# Design review: an antibody Fv against a DUF4357 domain protein

The starting design is an antibody Fv that sits across strands, loops and helices of a DUF4357 domain-containing protein from Alphaproteobacteria. All complexes here are modeled, and the binding outcomes drawn from them are predictions, not measurements.

Target sequence: MSENDWFVMRPQKAQAYGRPVGDGFLVRKGSTAMREGSPRVKRDREERDRLVRQGVLVPDTDPDLYRFSRDHLFGSSSVAGGIVKDGNCSGPQSWRRPTDRKTIKEVFR

Starting design: VH: EVQLVESGGGLVQPDGSLRLSCAVSGYTFSGGDRLNWIRQTPGKGLEWVASVSGDGLTFYNPSVKGRITISRDGSKNTFYLQMNSLRAEDTAVYYCAKSHFSPSEGRRYVWGQGTLVTVSS VL: DIQLTQSPSSLSASVGDRVTITCRASKSVSLLSVNLLNWYQQKPGRAPKLLIYAASNLASGVPSRFSGSGSGTDFTLTISSLQPEDFATYYCQQLLSLHRTFGQGTKVEIK

Modelled complex:
């Protein structure tokens, strides 16, 4: 396991940092997420909107973004990535390690 | 209601093989979910064996890696634990447990009843 | 691997007692602001039940007499007023590493 590896996604203006852990996928405080990604089905926004209501996601100084007000543990990199890009996400193929650009899928194969 | 039912346990000889199944009902497994296999030696503690996440990543305890494989029946709600080269120390009750994480409900765990695997000559 | 050591291994207590169980990790199970440690209750012949996740969050349906605290390497499960149904074995589990490990358990018995 590459246990100390952080992975990054940069969809559009957003930039988020996350790391696989035994209990899921941890996204770092200060990561940003798109308020509006590419058009998609509304059902994916129910979890995003819940996070906003709970204050996990707050408005960023950039009006196009939300910001993580605290570290947040997601069940998977796909759920996290979907929130970050405001769209469908294959987390294992989307989050990349900055040092060598490998995806989660490539690192954990 | 979510239910997990393990099956496939039984008596097996050393170096034998066995495939355990976990059938998940009342729920469709999704990207926020994680299916775990956890075993418990009779009269002793708990040991995590393997997991698969809803996005398809698999994880193994180093003590079983290379001998044990977790898998899922396509996109269906049946999960397997293939165990090869079995040893006496693999004797345990094997549980499957479904977990997911939600901000409003936190980490949820639903456990099956367990299935006993006995490795004996 | 991150080893978890629970103390005590067993204890006897009366209904109404305050019970404290500790879990010590061989290295930190905190990552950023999140403590990746769970507590479980197990009764004989039954599967374990989640009580506490992320060190201090009460799982759904768990009575408020259960609480968790701690960070880093030192964690505590507290039962504020022991009830007859609380006589069981309690386990901690770390989930920082992908190789999740459990403590050896603490058996709580009727005095």
């Amino acid at each position: 396991m590459s246990e100390n590896d952080w992975f990054v996604m940069r969809p559009q203006k957003a930039q988020a940092y996350g790391r696989p852990v035994g209990d899921g996928f941890l996204v770092r405080k200060g990561s940003t997420a798109m308020r509006e990604g590419s058009p998609r089905v509304k059902r994916d926004r129910e979890e995003r909107d819940r996070l906003v209501r709970q204050g996990v996601l707050v408005p960023d100084t950039d009006p196009d973004l939300y910001r993580f007000s605290r570290d947040h543990l997601f069940g998977s990199s796909s759920v996290a990535g979907g929130i970050v890009k405001d769209g469908n996400c294959s987390g294992p193929q989307s989050w990349r390690r900055p040092t060598d650009r490998k995806t989660i899928k490539e690192v954990f194969r | 209601e979510v239910q997990l039912v393990e099956s496939g346990g039984g008596l097996v000889q050393p170096d034998g093989s066995l495939r355990l199944s976990c059938a998940v009902s009342g729920y469709t497994f999704s990207g926020g979910d994680r299916l775990n296999w956890i075993r418990q030696t009779p009269g002793k503690g708990l040991e995590w064996v393997a997991s698969v996440s809803g996005d398809g990543l698999t994880f193994y305890n180093p003590s079983v890696k290379g001998r044990i494989t977790i898998s899922r029946d396509g996109s269906k709600n049946t999960f397997y634990l293939q165990m090869n080269s079995l040893r006496a120390e693999d004797t345990a009750v094997y549980y499957c447990a479904k977990s997911h994480f939600s901000p409003s409900e936190g980490r949820r765990y639903v456990w099956g009843q367990g299935t006993l695997v006995t490795v004996s000559s | 691997d991150i080893q978890l050591t629970q103390s005590p291994s067993s204890l006897s207590a009366s209904v109404g007692d305050r019970v404290t169980i500790t879990c010590r990790a061989s290295k930190s199970v905190s990552l950023l602001s999140v403590n990746l440690l769970n507590w479980y209750q197990q009764k004989p012949g039954r599967a374990p039940k989640l009580l506490i996740y992320a060190a201090s969050n009460l799982a759904s349906g768990v009575p408020s007499r259960f609480s968790g605290s701690g960070s880093g390497t030192d964690f505590t499960l507290t039962i504020s007023s022991l009830q007859p149904e609380d006589f069981a074995t309690y386990y901690c589990q770390q989930l920082l590493s992908l190789h999740r490990t459990f403590g050896q358990g603490t058996k709580v018995e009727i005095k």

Numbering is sequential along each chain. Binder residues carry VH or VL, and all others belong to the target. Each mutant is compared with the parent, the best design up to that point.

On the light-chain side, VL L31, VL L32 and VL L36 cover a patch formed by target W6, R19, V21, L26 and R28, while VL S33 hydrogen-bonds to D71. CDR-L3 meets the G22–D23 loop, as do VH R34 and VH R107. VH F101 lies against L73, F74 and G75, and the VH G31 backbone bonds to S76. In CDR-H2, VH D55 engages S78, and VH L57 rests on P92 and I104.

## The VL loops at target D71 and G22

The first mutant, VL L32N, seems to hurt predicted binding. The leucine lies against W6, L26, R28 and D71, whereas asparagine only hydrogen-bonds to the D71 backbone. Contacts also shift elsewhere: VH T58 gains bonds to F108, and VH G31 loses its bond to S76. A small amide is probably a poor replacement for nonpolar contact with tryptophan and leucine.

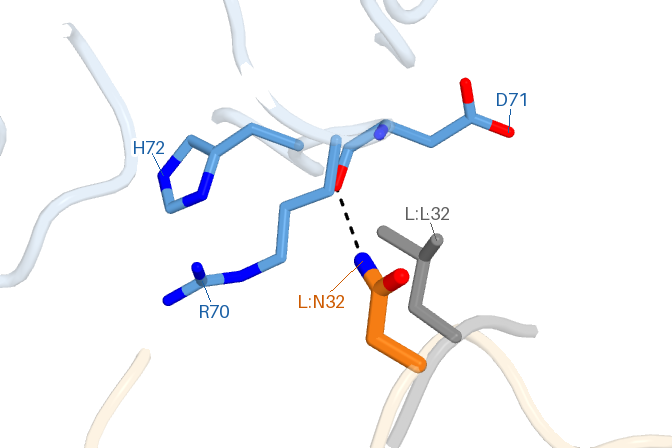
VL L32N near target R70, D71 and H72, with the parent laid onto the new pose, the old side chain gray, the new one orange and target residues blue. The close-ups each come from a single predicted structure, whose polar contacts are dashed; the text follows the consensus of the predictions, so the two can differ.

Against this target, VL L95T is computed to be unfavorable. The leucine leans on D23 and shares a backbone hydrogen bond with G22, but threonine only grazes D23. VL L96 gains a backbone bond to D23, while VL L32 loses contact with D71 and VL L98 with F108. Threonine branches close to the backbone, which may change how the loop sits.

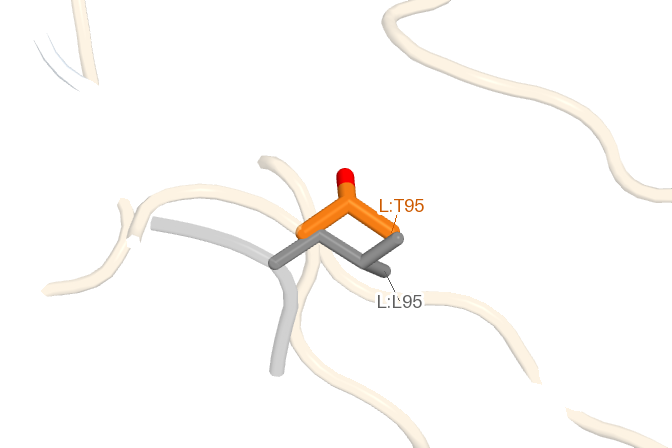
VL L95T, with the parent laid onto the new pose and no target residue near enough to draw.

## The CDR-H2 and CDR-H3 loops

From what the model says, VH D55G likely diminishes binding by a large margin. The aspartate hydrogen-bonds to both the side chain and backbone of S78 and touches P92. A carboxylate suits such a site near the start of a helix, where backbone NH groups often lack partners. Glycine offers no equivalent, though this reason is an inference because the mutant cannot be placed reliably.

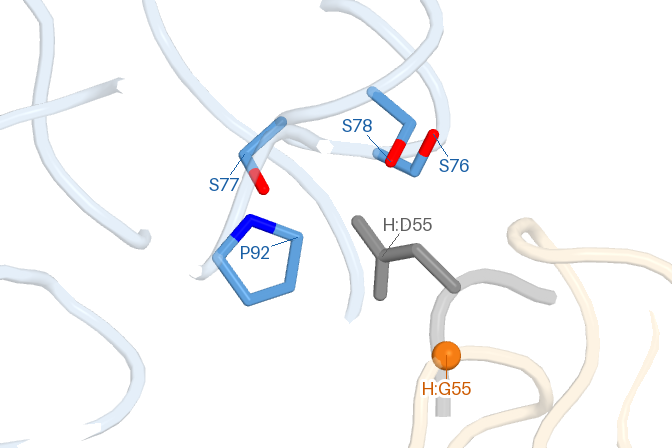
VH D55G with target S76, S77, S78 and P92.

The substitution VH S104R loosens the binder's predicted grip. Serine just brushes R50, and arginine finds no steady partner. VL L98 gains contact with P20, but VH G31 loses its S76 bond and VH D55 fits less closely against S78. Bringing a positive charge near R50 may be the problem.

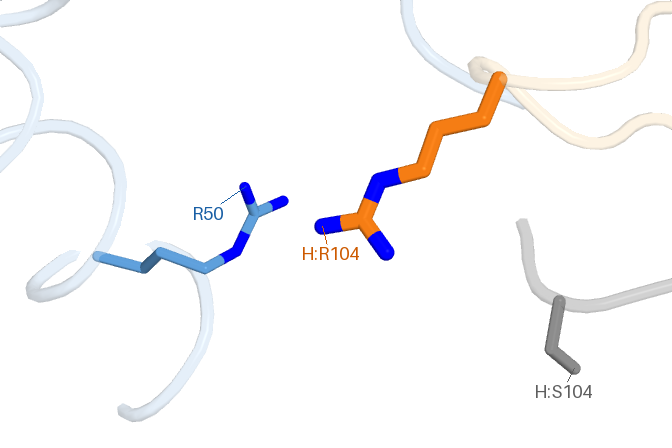
VH S104R beside target R50, with the parent laid onto the new pose.

With VH L57S present, the binder's hold is expected to loosen. Leucine covers the nonpolar side chains of P92 and I104, a job for which serine is probably too short and polar. The model gives no dependable arrangement for the mutant, so its contacts are unknown.

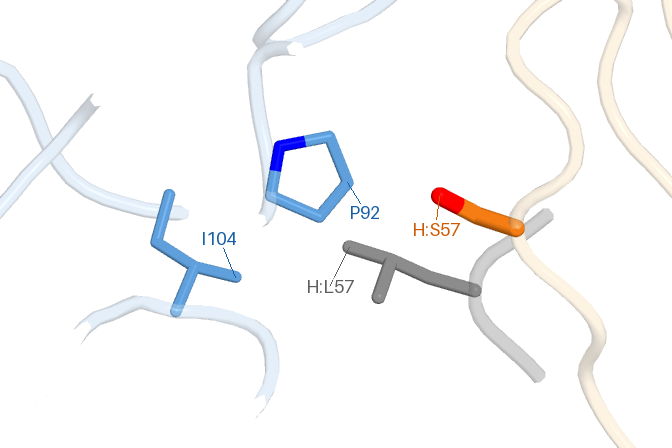
VH L57S with target P92 and I104.

VH F101P is flagged for a predicted loss of affinity. The phenylalanine lies along L73, F74 and G75, and how the mutant docks is uncertain. Proline removes the broad aromatic surface and restricts the backbone, and either change could account for the loss.

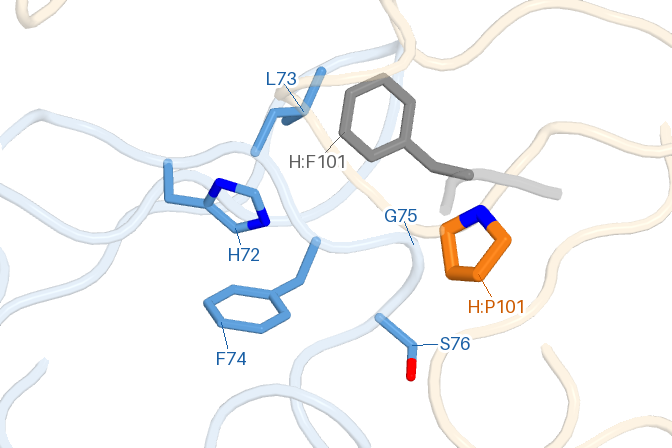
VH F101P laid onto the parent's pose, with target H72, L73, F74, G75 and S76.

## The target's strand face and S78

VL L36F seems not to matter for predicted binding, so the parent keeps its leucine. Contact with V21 gives way to a glancing touch on L73. Elsewhere, VH T58 gains bonds to F108 and R109 and VH F101 reaches D23, while VH G31 loses its S76 bond and VH D55 its close fit on S78. These changes may roughly cancel.

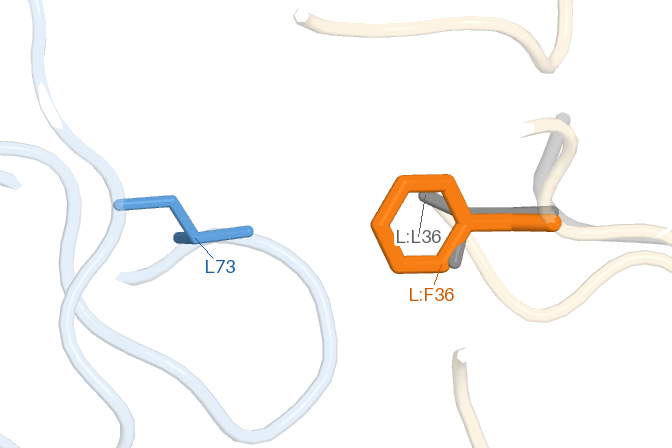
VL L36F beside target L73, with the parent laid onto the new pose.

VH D55N is modeled as strongly unfavorable, and no trustworthy placement emerges. Asparagine is nearly the shape of the aspartate that bonds to S78, but it is neutral and swaps an acceptor oxygen for a donor group. Together with the glycine mutant, this suggests that the site needs the carboxylate itself.

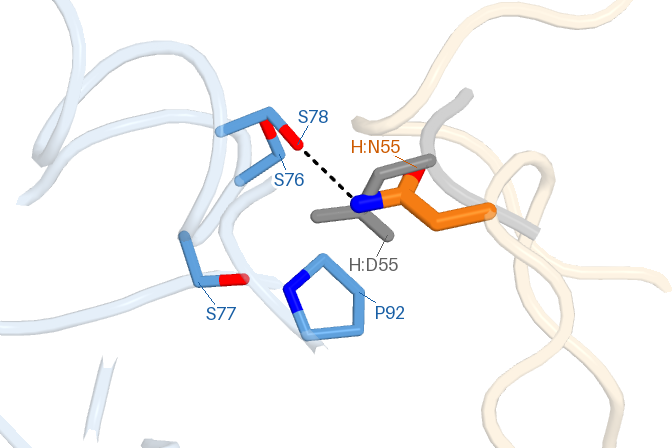
VH D55N with target S76, S77, S78 and P92.

According to the model, VL L31H likely weakens binding sharply. Leucine rests against R19 and L26 on the target's strands. The flat, more polar histidine may fit that surface badly, but the mutant's position is too uncertain to confirm this.

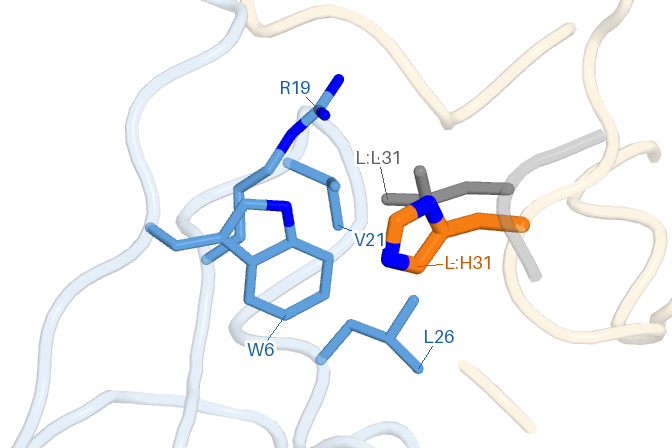
VL L31H laid onto the parent's pose, with target W6, R19, V21 and L26.

## The target's E47 helix and D23 loop

Altering the binder by VH G32N tightens its predicted grip, and this mutant becomes the parent. Glycine only skims G75, S76 and V79, whereas asparagine hydrogen-bonds to E47. An amide is a natural donor to a carboxylate, and the gain plausibly comes from this link to the helix.

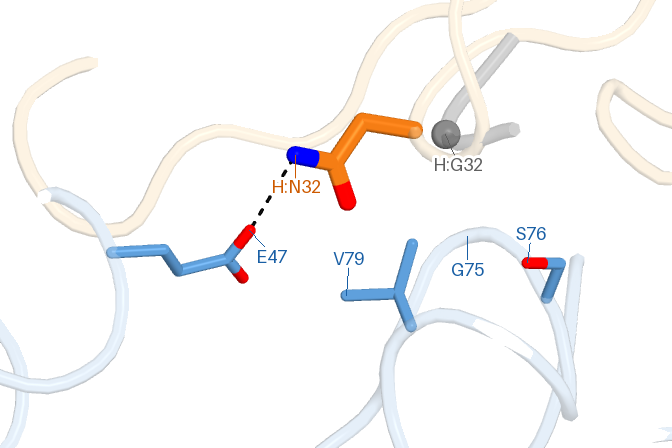
VH G32N with target E47, G75, S76 and V79.

Once VH P103A is added, the hold is predicted to tighten further, and the substitution is carried forward. Proline and alanine both sit against E47, R50 and L51 and bond to Q54 through the backbone, so the contacts do not explain the gain. Removing the proline ring may let the loop settle more comfortably.

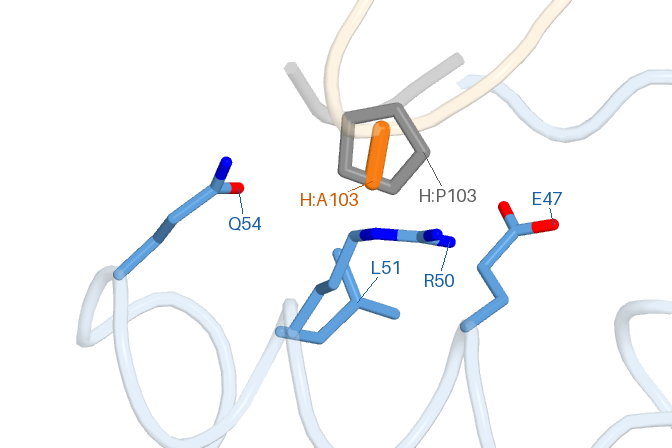
VH P103A with target E47, R50, L51 and Q54.

VH R34N is flagged for a predicted affinity gain and joins the parent. Arginine bonds to the G22 backbone, while asparagine rests on D23 and bonds to the G75 backbone. Around it, VH N36 gains a hydrogen bond to D23, VH S104 settles against R50, and VL L95 against G22. The salt bridge from VH R107 to D23 disappears, as do the bonds from VL L96 and VL R100 to G22. The shorter, neutral side chain may allow a closer fit that outweighs those losses.

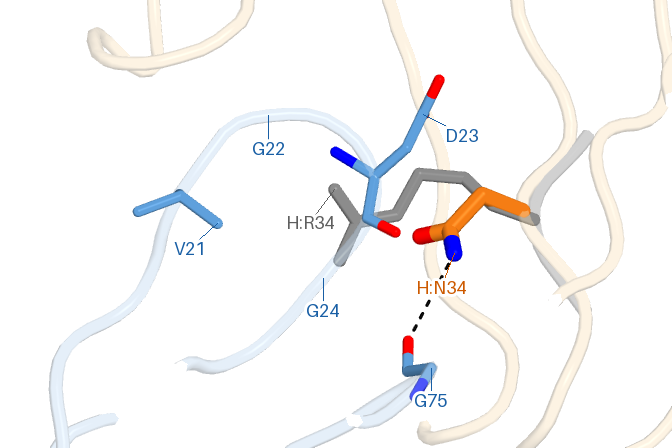
VH R34N with target V21, G22, D23, G24 and G75.

## The contacts at target D71 and S76

VL S33T appears to leave predicted binding about the same and is not kept. Both residues bond to D71 through backbone and side chain, although VH D55 loses some packing on S78 in the mutant. The shared hydroxyl probably explains the tolerance.

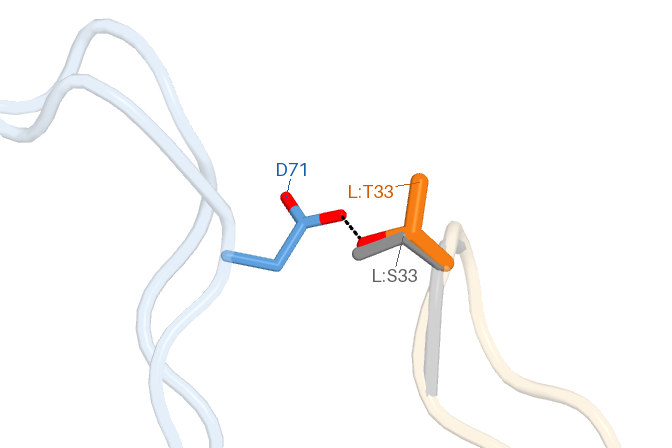
VL S33T with target D71.

VH G31L has essentially no computed effect, and the glycine stays. Leucine preserves the backbone bond to S76 and adds contact with R43 and S78, while VH A103 loses a backbone bond to E47. There seems to be room for a side chain here, but this one brings no net benefit.

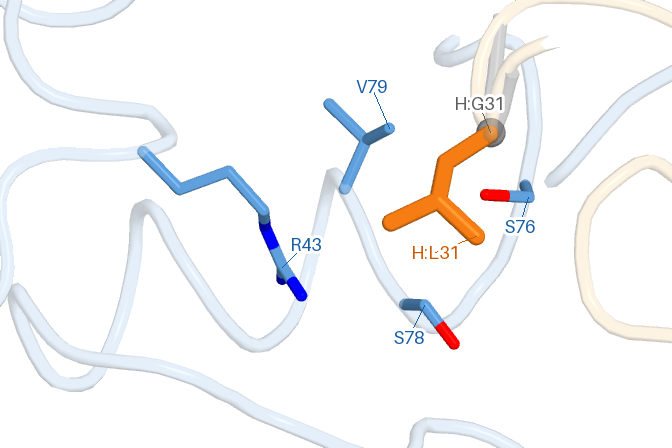
VH G31L with target R43, S76, S78 and V79.

## The whole interface

The best design is VH G32N/R34N/P103A with VL unchanged. It is predicted to bind far better than the starting design, and its interface is modeled with confidence.

Final design: VH: EVQLVESGGGLVQPDGSLRLSCAVSGYTFSGNDNLNWIRQTPGKGLEWVASVSGDGLTFYNPSVKGRITISRDGSKNTFYLQMNSLRAEDTAVYYCAKSHFSASEGRRYVWGQGTLVTVSS VL: DIQLTQSPSSLSASVGDRVTITCRASKSVSLLSVNLLNWYQQKPGRAPKLLIYAASNLASGVPSRFSGSGSGTDFTLTISSLQPEDFATYYCQQLLSLHRTFGQGTKVEIK

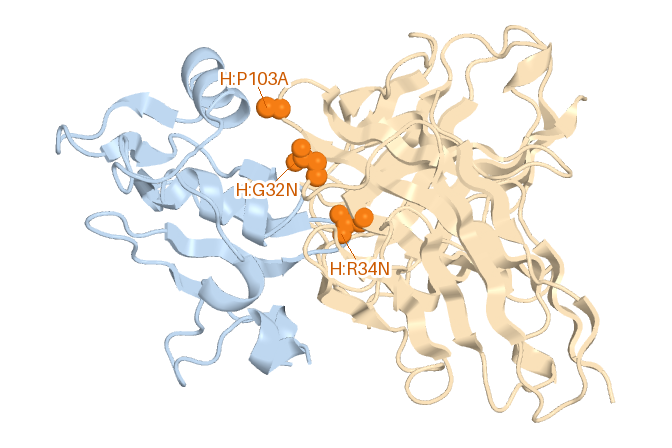
The whole final complex, with the target pale blue, the binder pale orange and the side chains that differ from the start as orange spheres.

The predictions favor keeping aspartate at VH 55, which bonds to target S77 and S78 in the final complex, and leucine at VL 31, against W6, R19 and L26. Substitutions at these positions cost the most. They also favor nonpolar bulk elsewhere: VL L32 by W6, VH L57 on P92, VH F101 on L73 and F74, and VL L95 on the G22–D23 loop.

Toward D23, G75 and the E47 helix, the preference is for compact, neutral residues, namely asparagine at VH 32 and VH 34 and alanine at VH 103. The bond from VH N32 to E47 is not among the final complex's contacts, so that residue's exact role is unsettled. VL 33 accepts serine or threonine beside D71, and the larger residues tried at VH 31 and VL 36 are tolerated without gain.

The predictions argue against removing the carboxylate from VH 55, making VL 31, VL 32, VL 95 or VH 57 polar, putting proline at VH 101, and placing arginine at VH 104 near target R50.